# A nanobody against bacterial translation initiation factor IF-3

A glutamine stands at the center of this site on bacterial translation initiation factor IF-3, projecting from a glutamate-rich helix beside a largely hydrophobic strand. We follow a nanobody across that surface, making each mutant from the running best. The structures are modelled, and every statement about binding is a prediction drawn from a computed interface, with nothing measured.

Target sequence: MTKKARINESIRVPEVRLIGADGSQVGIVPTEEAISQARESGLDLVEVAPDGKPPVCKIMDYGKYMYELSKKEKRARKRQHVVHLKEIQLKPKINDHDYLIKLKRARQFLERSHKVKVTVQFRGREMAHTEVGQRLLARMKDDLQEVGVLEQGGRMEGRRLVAIFSPKT

Starting nanobody: QVQLQESGGGLVQAGGSLRLSCAASAAGFSLYRFGWYRQAPGKERAAAAAAGRGGSTYAADSVKGRFTISRDNAKNTVYLQMNSLKPEDTAVYYCAAFDVSRGGRFYWGQGTQVTVSS

Predicted starting complex, target first:
Amino acid sequence: MTKKARINESIRVPEVRLIGADGSQVGIVPTEEAISQARESGLDLVEVAPDGKPPVCKIMDYGKYMYELSKKEKRARKRQHVVHLKEIQLKPKINDHDYLIKLKRARQFLERSHKVKVTVQFRGREMAHTEVGQRLLARMKDDLQEVGVLEQGGRMEGRRLVAIFSPKT
Amino acid sequence: QVQLQESGGGLVQAGGSLRLSCAASAAGFSLYRFGWYRQAPGKERAAAAAAGRGGSTYAADSVKGRFTISRDNAKNTVYLQMNSLKPEDTAVYYCAAFDVSRGGRFYWGQGTQVTVSS
């Protein structure tokens, strides 16, 4: 969880840029007056953009806002299924036919919301040309861009160049 | 919902006085917090004065002691008495109503020009 927003009397600046509960921009308002407006309506003054000059604050029901956030988190957690890390191994000199087979498999895993670990396995003498593997991973990044995001870029682990792709869905 | 109409703006010399009026047309006048806001050329709109439902008042530091807000619940009217006017008080002055019963909705008048010459 990120830091809690400052609300009401915890907002210690002399002036705020005030947004009404209806989303309208009110203008520059002394903090004490903005708090009074919120209090009279049974609402809270919530600092929504602390980096503003002056900070941006909105009148809202903070308790209701936090309740709705908690509810969204529960629904997101329920939709989250077990994410598996699937593995695909490539040779540095893979031909186009075999590459497309591996690509199709990686796409299927990502479409099913699995992460994909792509490993380019070098033999000893092939270690002289590891840039071939980097080019393969760059190609696969482009070819998978509609269904996945490169989470961890190519990193050598012994004789293996390893990358991890995460699903966009 | 409330309709607001400002009046009383105009041209005045520095040191002079003006009284702005804001006539409200809606039933339930006592349910609103009223304020006067102003927007000077090239500046953001800012609060000048406010009057709560129970009679409490607020004035911004820049106008404290010079501007007095009042409300007449019987006449559905809010006033802004402006004394010791300065050229920097030149702005469009807006009456605003804040509906405390409907989740904080703001209603605005069309504004009245106040120009203070030196």

Numbering is sequential along each chain and follows no antibody scheme.

At the start, the binder's framework lies along the target strand. Binder R45 and A47 make backbone hydrogen bonds with target I28, and binder E44 forms a salt bridge with target R17. Binder Y37 rests on target V26 and hydrogen-bonds to the central glutamine, target Q37.

## The foot of the helix

If you make Y58D in this binder, predicted binding drops sharply. The CDR2 tyrosine packs on target P30, whereas the aspartate mutant finds no reliable pose. The likely trouble is that it trades a ring for a negative charge near target E32 and E33.

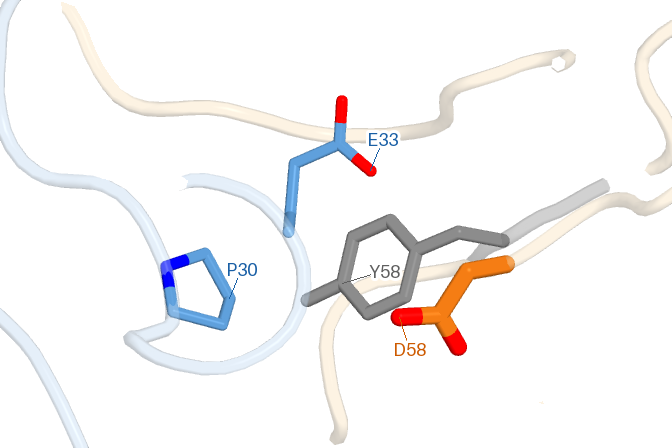
Y58D overlaid on the earlier pose near target P30 and E33, with the old side chain gray, the new one orange and target residues blue. In every panel, a dashed line is a polar contact in that particular model; a bond that most other predictions lack is treated as absent in the text.

Taken as a pair, Y58V+F106L is predicted to bind more tightly than the running best. Binder V58 keeps the contact with target P30 and adds E32 and E33. In CDR3, L106 holds target V26 but gives up the phenylalanine's contacts with G20 and Q37. Binder Y37 also gains target V29, while binder W108 leaves V26. This mutant cannot separate the substitutions, and both are carried forward.

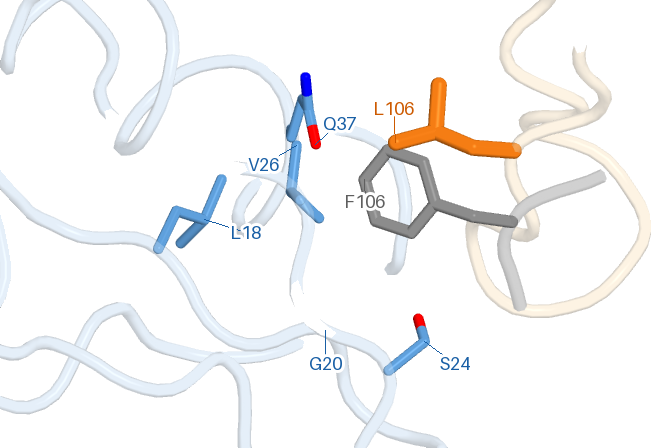
F106L among target L18, G20, S24, V26 and Q37.

The V58Y mutant is expected to bind less avidly than the running best. The restored tyrosine packs only on target E32, losing P30 and E33, although binder W108 returns to target V26. This isolates position 58 and suggests that a compact side chain fits the foot of the helix better. Valine stays.

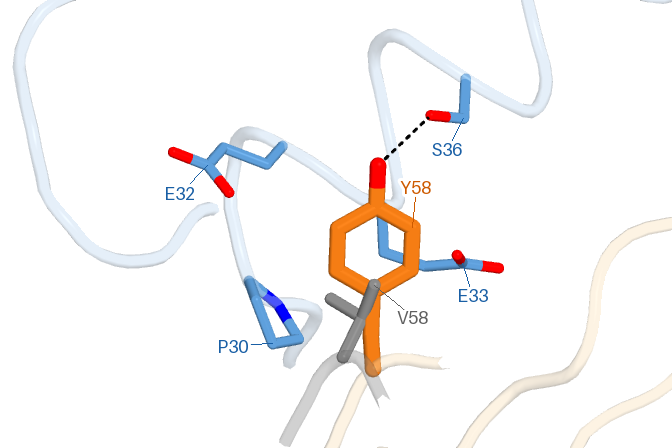
V58Y beside target P30, E32, E33 and S36.

## The acidic face of the helix

The R33T mutant's predicted binding falls far short of the running best. Binder R33, in CDR1, makes salt bridges with target E33 and E40, and with threonine there the model cannot place the nanobody convincingly. Arginine's long, positively charged side chain suits glutamates spaced along one helical face, and threonine has neither the reach nor the charge.

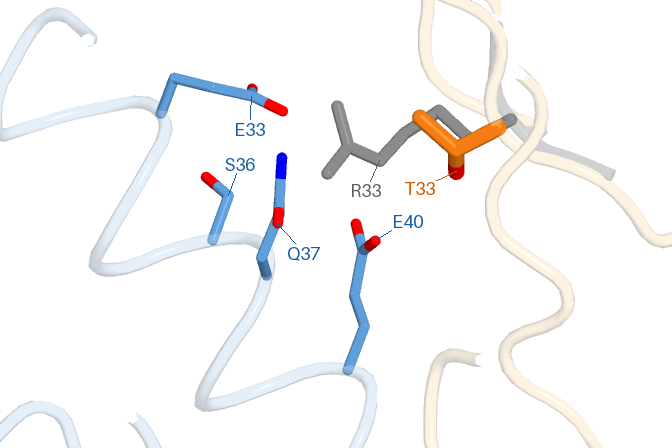
R33T overlaid on the earlier pose, facing target E33, S36, Q37 and E40.

By the model's reckoning, R33P+V100I+G104K is a much weaker binder than the running best. No dependable pose emerges. Proline removes the arginine's salt bridges, while in CDR3 the other substitutions replace a valine lying on target E40 and a glycine grazing target S41. Losing R33 could be enough, given the threonine result, so we learn little about the other two.

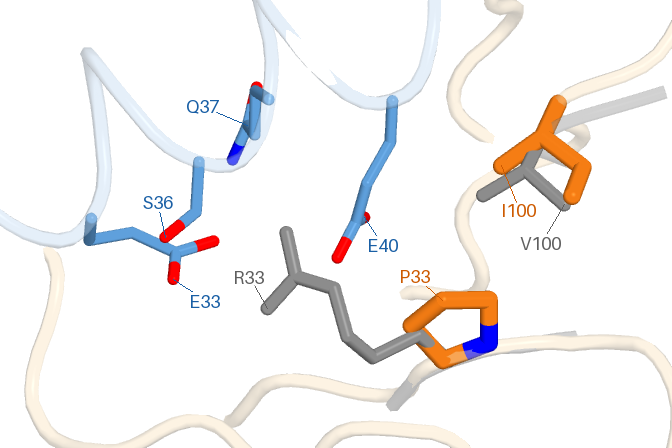
R33P and V100I overlaid on the earlier pose near target E33, S36, Q37 and E40.

## CDR3 between helix and strand

Make F98L+V100F+G104V, and computed binding goes down steeply. Binder L98 keeps target Q37 but loses the phenylalanine's contact with E40. Binder F100 spreads from target E40 to Q37 and S41, V104 reaches target Q37 and I59, and binder R33 adds a hydrogen bond to target S36. The contacts do not explain so large a loss, and no single substitution can be blamed.

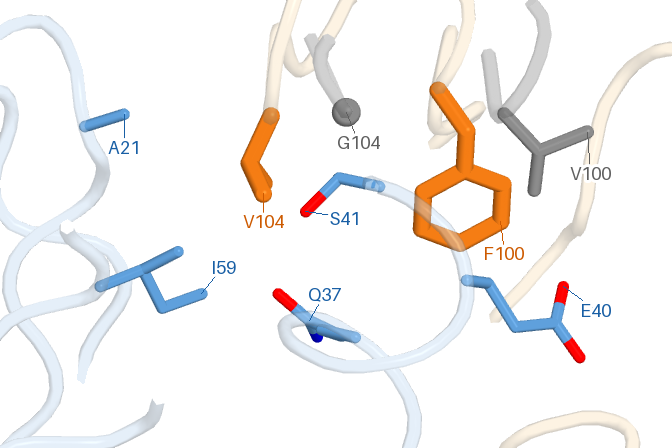
V100F and G104V with target A21, Q37, E40, S41 and I59.

On its own, L106Y is predicted to bind more tightly than the running best. Where leucine packs only on target V26, tyrosine covers G20, V26 and Q37, hydrogen-bonds to Q37 and makes a backbone-mediated hydrogen bond with target D22. Binder W108 regains V26, though binder Y37 and A46 lose target V29 and I28, respectively. A ring with a polar tip plausibly suits a spot where a valine lies beside an amide, and Y106 is carried forward.

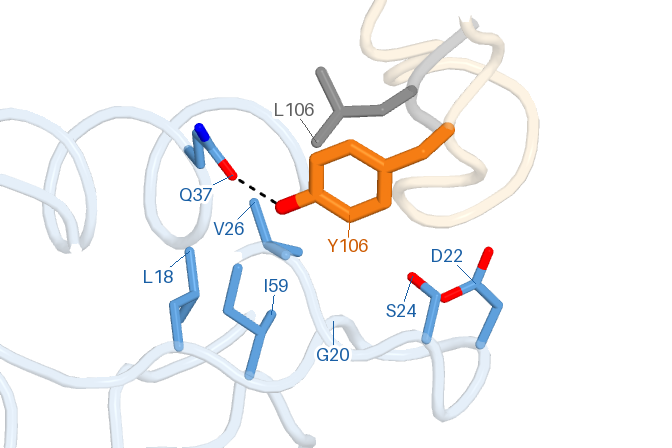
L106Y among target G20, D22, V26 and Q37.

The R105Y mutant is expected to bind about as well as the running best. This CDR3 arginine only brushes target D22, and tyrosine packs against it, while the framework contacts with target V29 and I28 return. With no salt bridge to lose, the charge seems dispensable, but the ring brings no clear benefit. R105 remains.

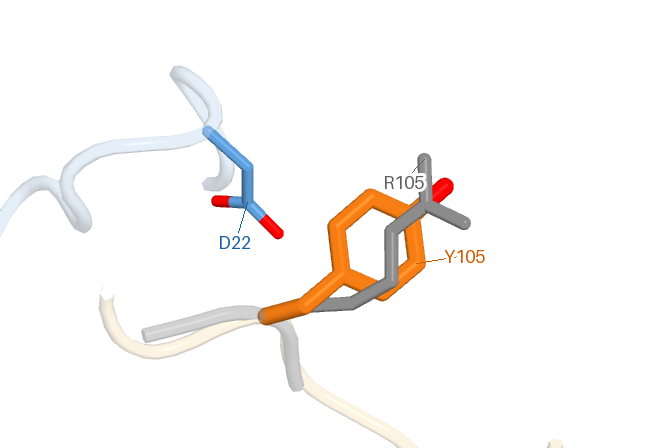
R105Y next to target D22.

The Y106N mutant's modelled binding roughly parallels the running best. Asparagine makes only glancing contact with target V26 and Q37, and the tyrosine's hydrogen bonds disappear. Binder Y37 and A46 recover target V29 and I28, which may compensate, but the contacts do not really account for the tie. Evidently a ring is not required here, though Y106 is retained.

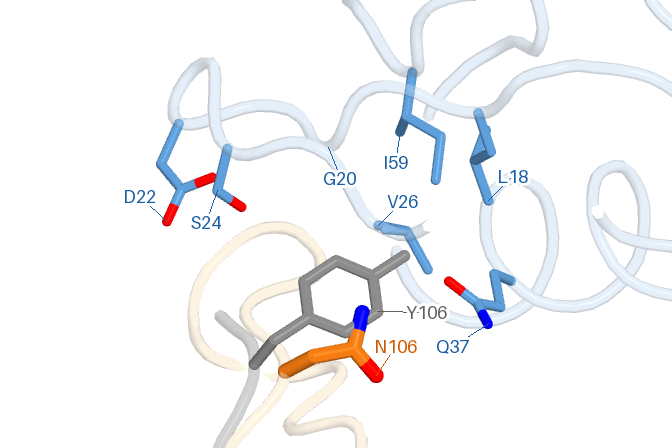
Y106N among target G20, D22, V26 and Q37.

## Both ends of the helix

In the model's estimate, V58Y+V100P is a weaker binder than the running best. Tyrosine exchanges the valine's packing on target P30, E32 and E33 for a hydrogen bond to target S36. At the other end, proline keeps target E40 and adds S41. The loss agrees with the earlier V58Y result, leaving the proline's own effect unknown.

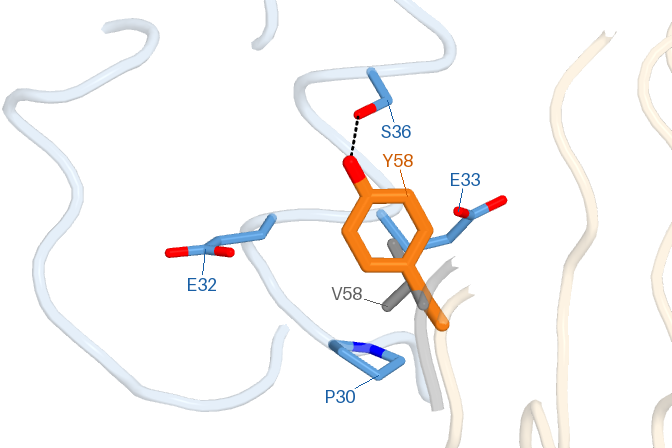
V58Y with target P30, E32, E33 and S36.

## The loop before the strand and its neighbors

If you make Y106F, predicted binding goes down. Phenylalanine still packs on target V26 and Q37, but loses G20 and the hydrogen bonds with D22 and Q37. Binder R33 also stops packing on target E40. Since tyrosine outdoes both leucine and phenylalanine, and asparagine matches it, polarity may matter more than bulk here, even though asparagine shows no hydrogen bond.

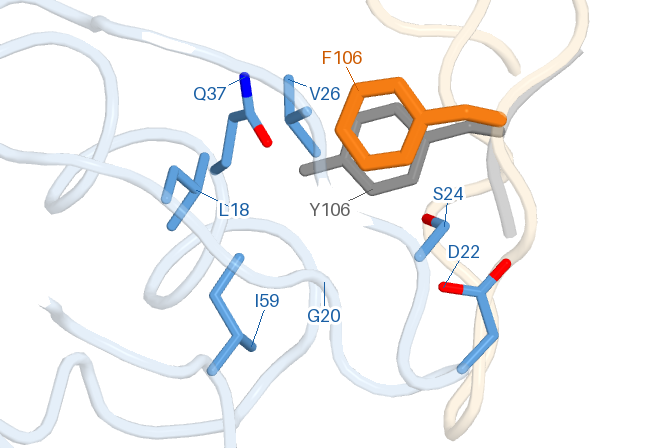
Y106F among target G20, D22, V26 and Q37.

Taken together, R53T+S101K+G104H is predicted to bind more tightly than the running best. In CDR2, threonine gives up the salt bridge from binder R53 to target E40 and scarcely reaches that residue. Binder position 101 has no lasting target contact before or after. Binder H104 packs on target A21, S41 and L43, where glycine only skims D22 and S41. Elsewhere, binder Y37 regains target V29 and binder R33 loses its packing on E40.

Histidine filling the space beyond the helix is the most visible gain, but nothing isolates it. All three substitutions are carried forward.

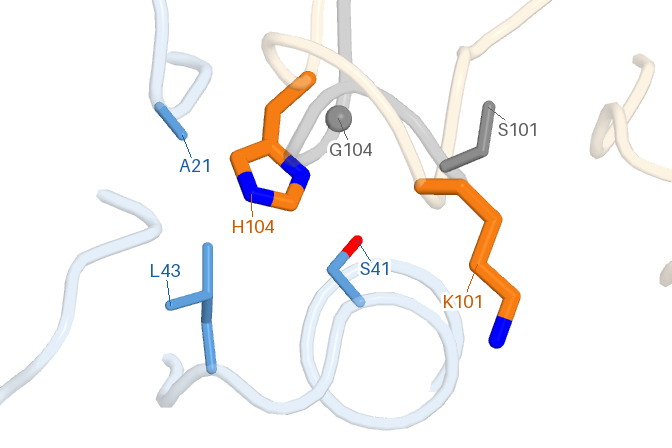
G104H and S101K, shown with target A21, S41 and L43.

## CDR1 and CDR3 across the site

The R33G+A59G+Y106F mutant is expected to bind far less avidly than the running best. The model settles on no trustworthy pose. Glycine removes binder R33's salt bridges and its packing on target Q37, and phenylalanine lacks the hydroxyl of Y106. Binder A59, in CDR2, has only a faint contact with target P30 to lose. Changes at 33 and 106 have each been costly alone, so the part played by A59G is unclear.

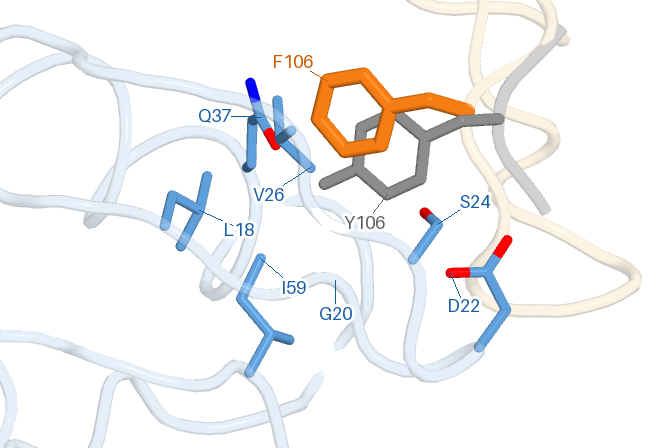
Y106F overlaid on the earlier pose near target G20, D22, V26 and Q37.

In the calculation, R33S+H104W greatly underperforms the running best. Again there is no credible pose. Serine cannot replace binder R33 between target E33 and E40, and tryptophan is larger than the histidine lying against target A21, S41 and L43. Crowding is possible, but the missing arginine could explain the result without it.

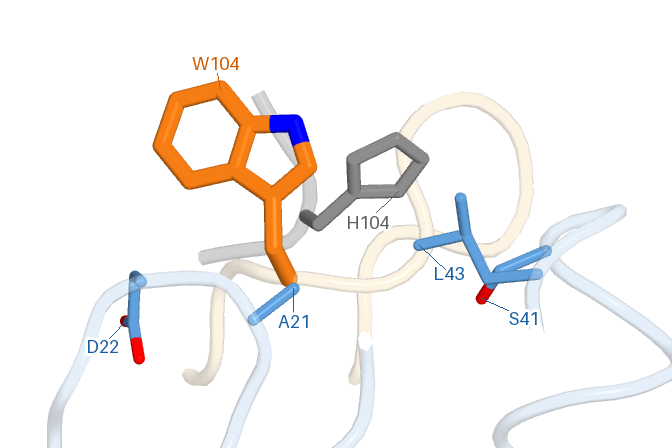
H104W overlaid on the earlier pose beside target A21, D22, S41 and L43.

By the model's reckoning, R33K+Y106K is a far weaker binder than the running best. Its placement on the target is also uncertain. Lysine keeps the charge at binder 33 but lacks the broad guanidinium group that pairs with target E33 and E40. At binder 106, it replaces the ring on target V26 with a charged chain. Either could be responsible, so lysine at 33 is not judged on its own.

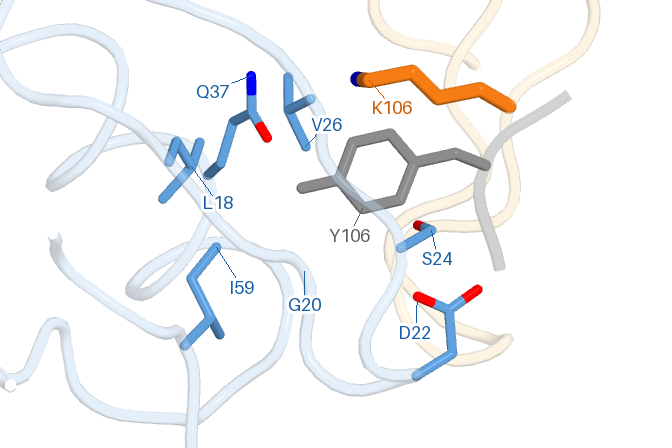
Y106K among target G20, D22, V26 and Q37.

## What the target wants

The best design overall carries R53T+Y58V+S101K+G104H+F106Y relative to the start. It is predicted to bind far better, with a confidently modelled interface.

Final nanobody: QVQLQESGGGLVQAGGSLRLSCAASAAGFSLYRFGWYRQAPGKERAAAAAAGTGGSTVAADSVKGRFTISRDNAKNTVYLQMNSLKPEDTAVYYCAAFDVKRGHRYYWGQGTQVTVSS

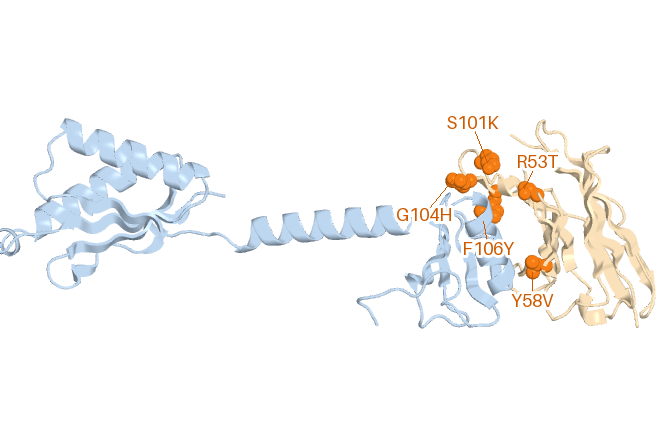
The final complex, with the target pale blue, the binder pale orange and side chains that differ from the start as orange spheres.

The predictions favor arginine at binder 33, bridging target E33 and E40, whereas the salt bridge from binder 53 can be given up, at least alongside S101K and G104H. They favor a compact hydrophobic residue at 58 against target P30, E32 and E33. At 106 they favor tyrosine across target V26 and Q37, with asparagine comparable. Histidine at 104, against target A21, S41 and L43, is supported only as part of a group, and 105 accepts arginine or tyrosine.

Binder F98 and V100 remain on the helix, while Y37, E44, R45 and A47 line the target strand in the final model as in the first, though those framework positions are untested. The predictions argue against replacing binder R33, against aspartate or tyrosine at 58, against leucine or phenylalanine at 106, and against the combined F98L+V100F+G104V repacking of CDR3.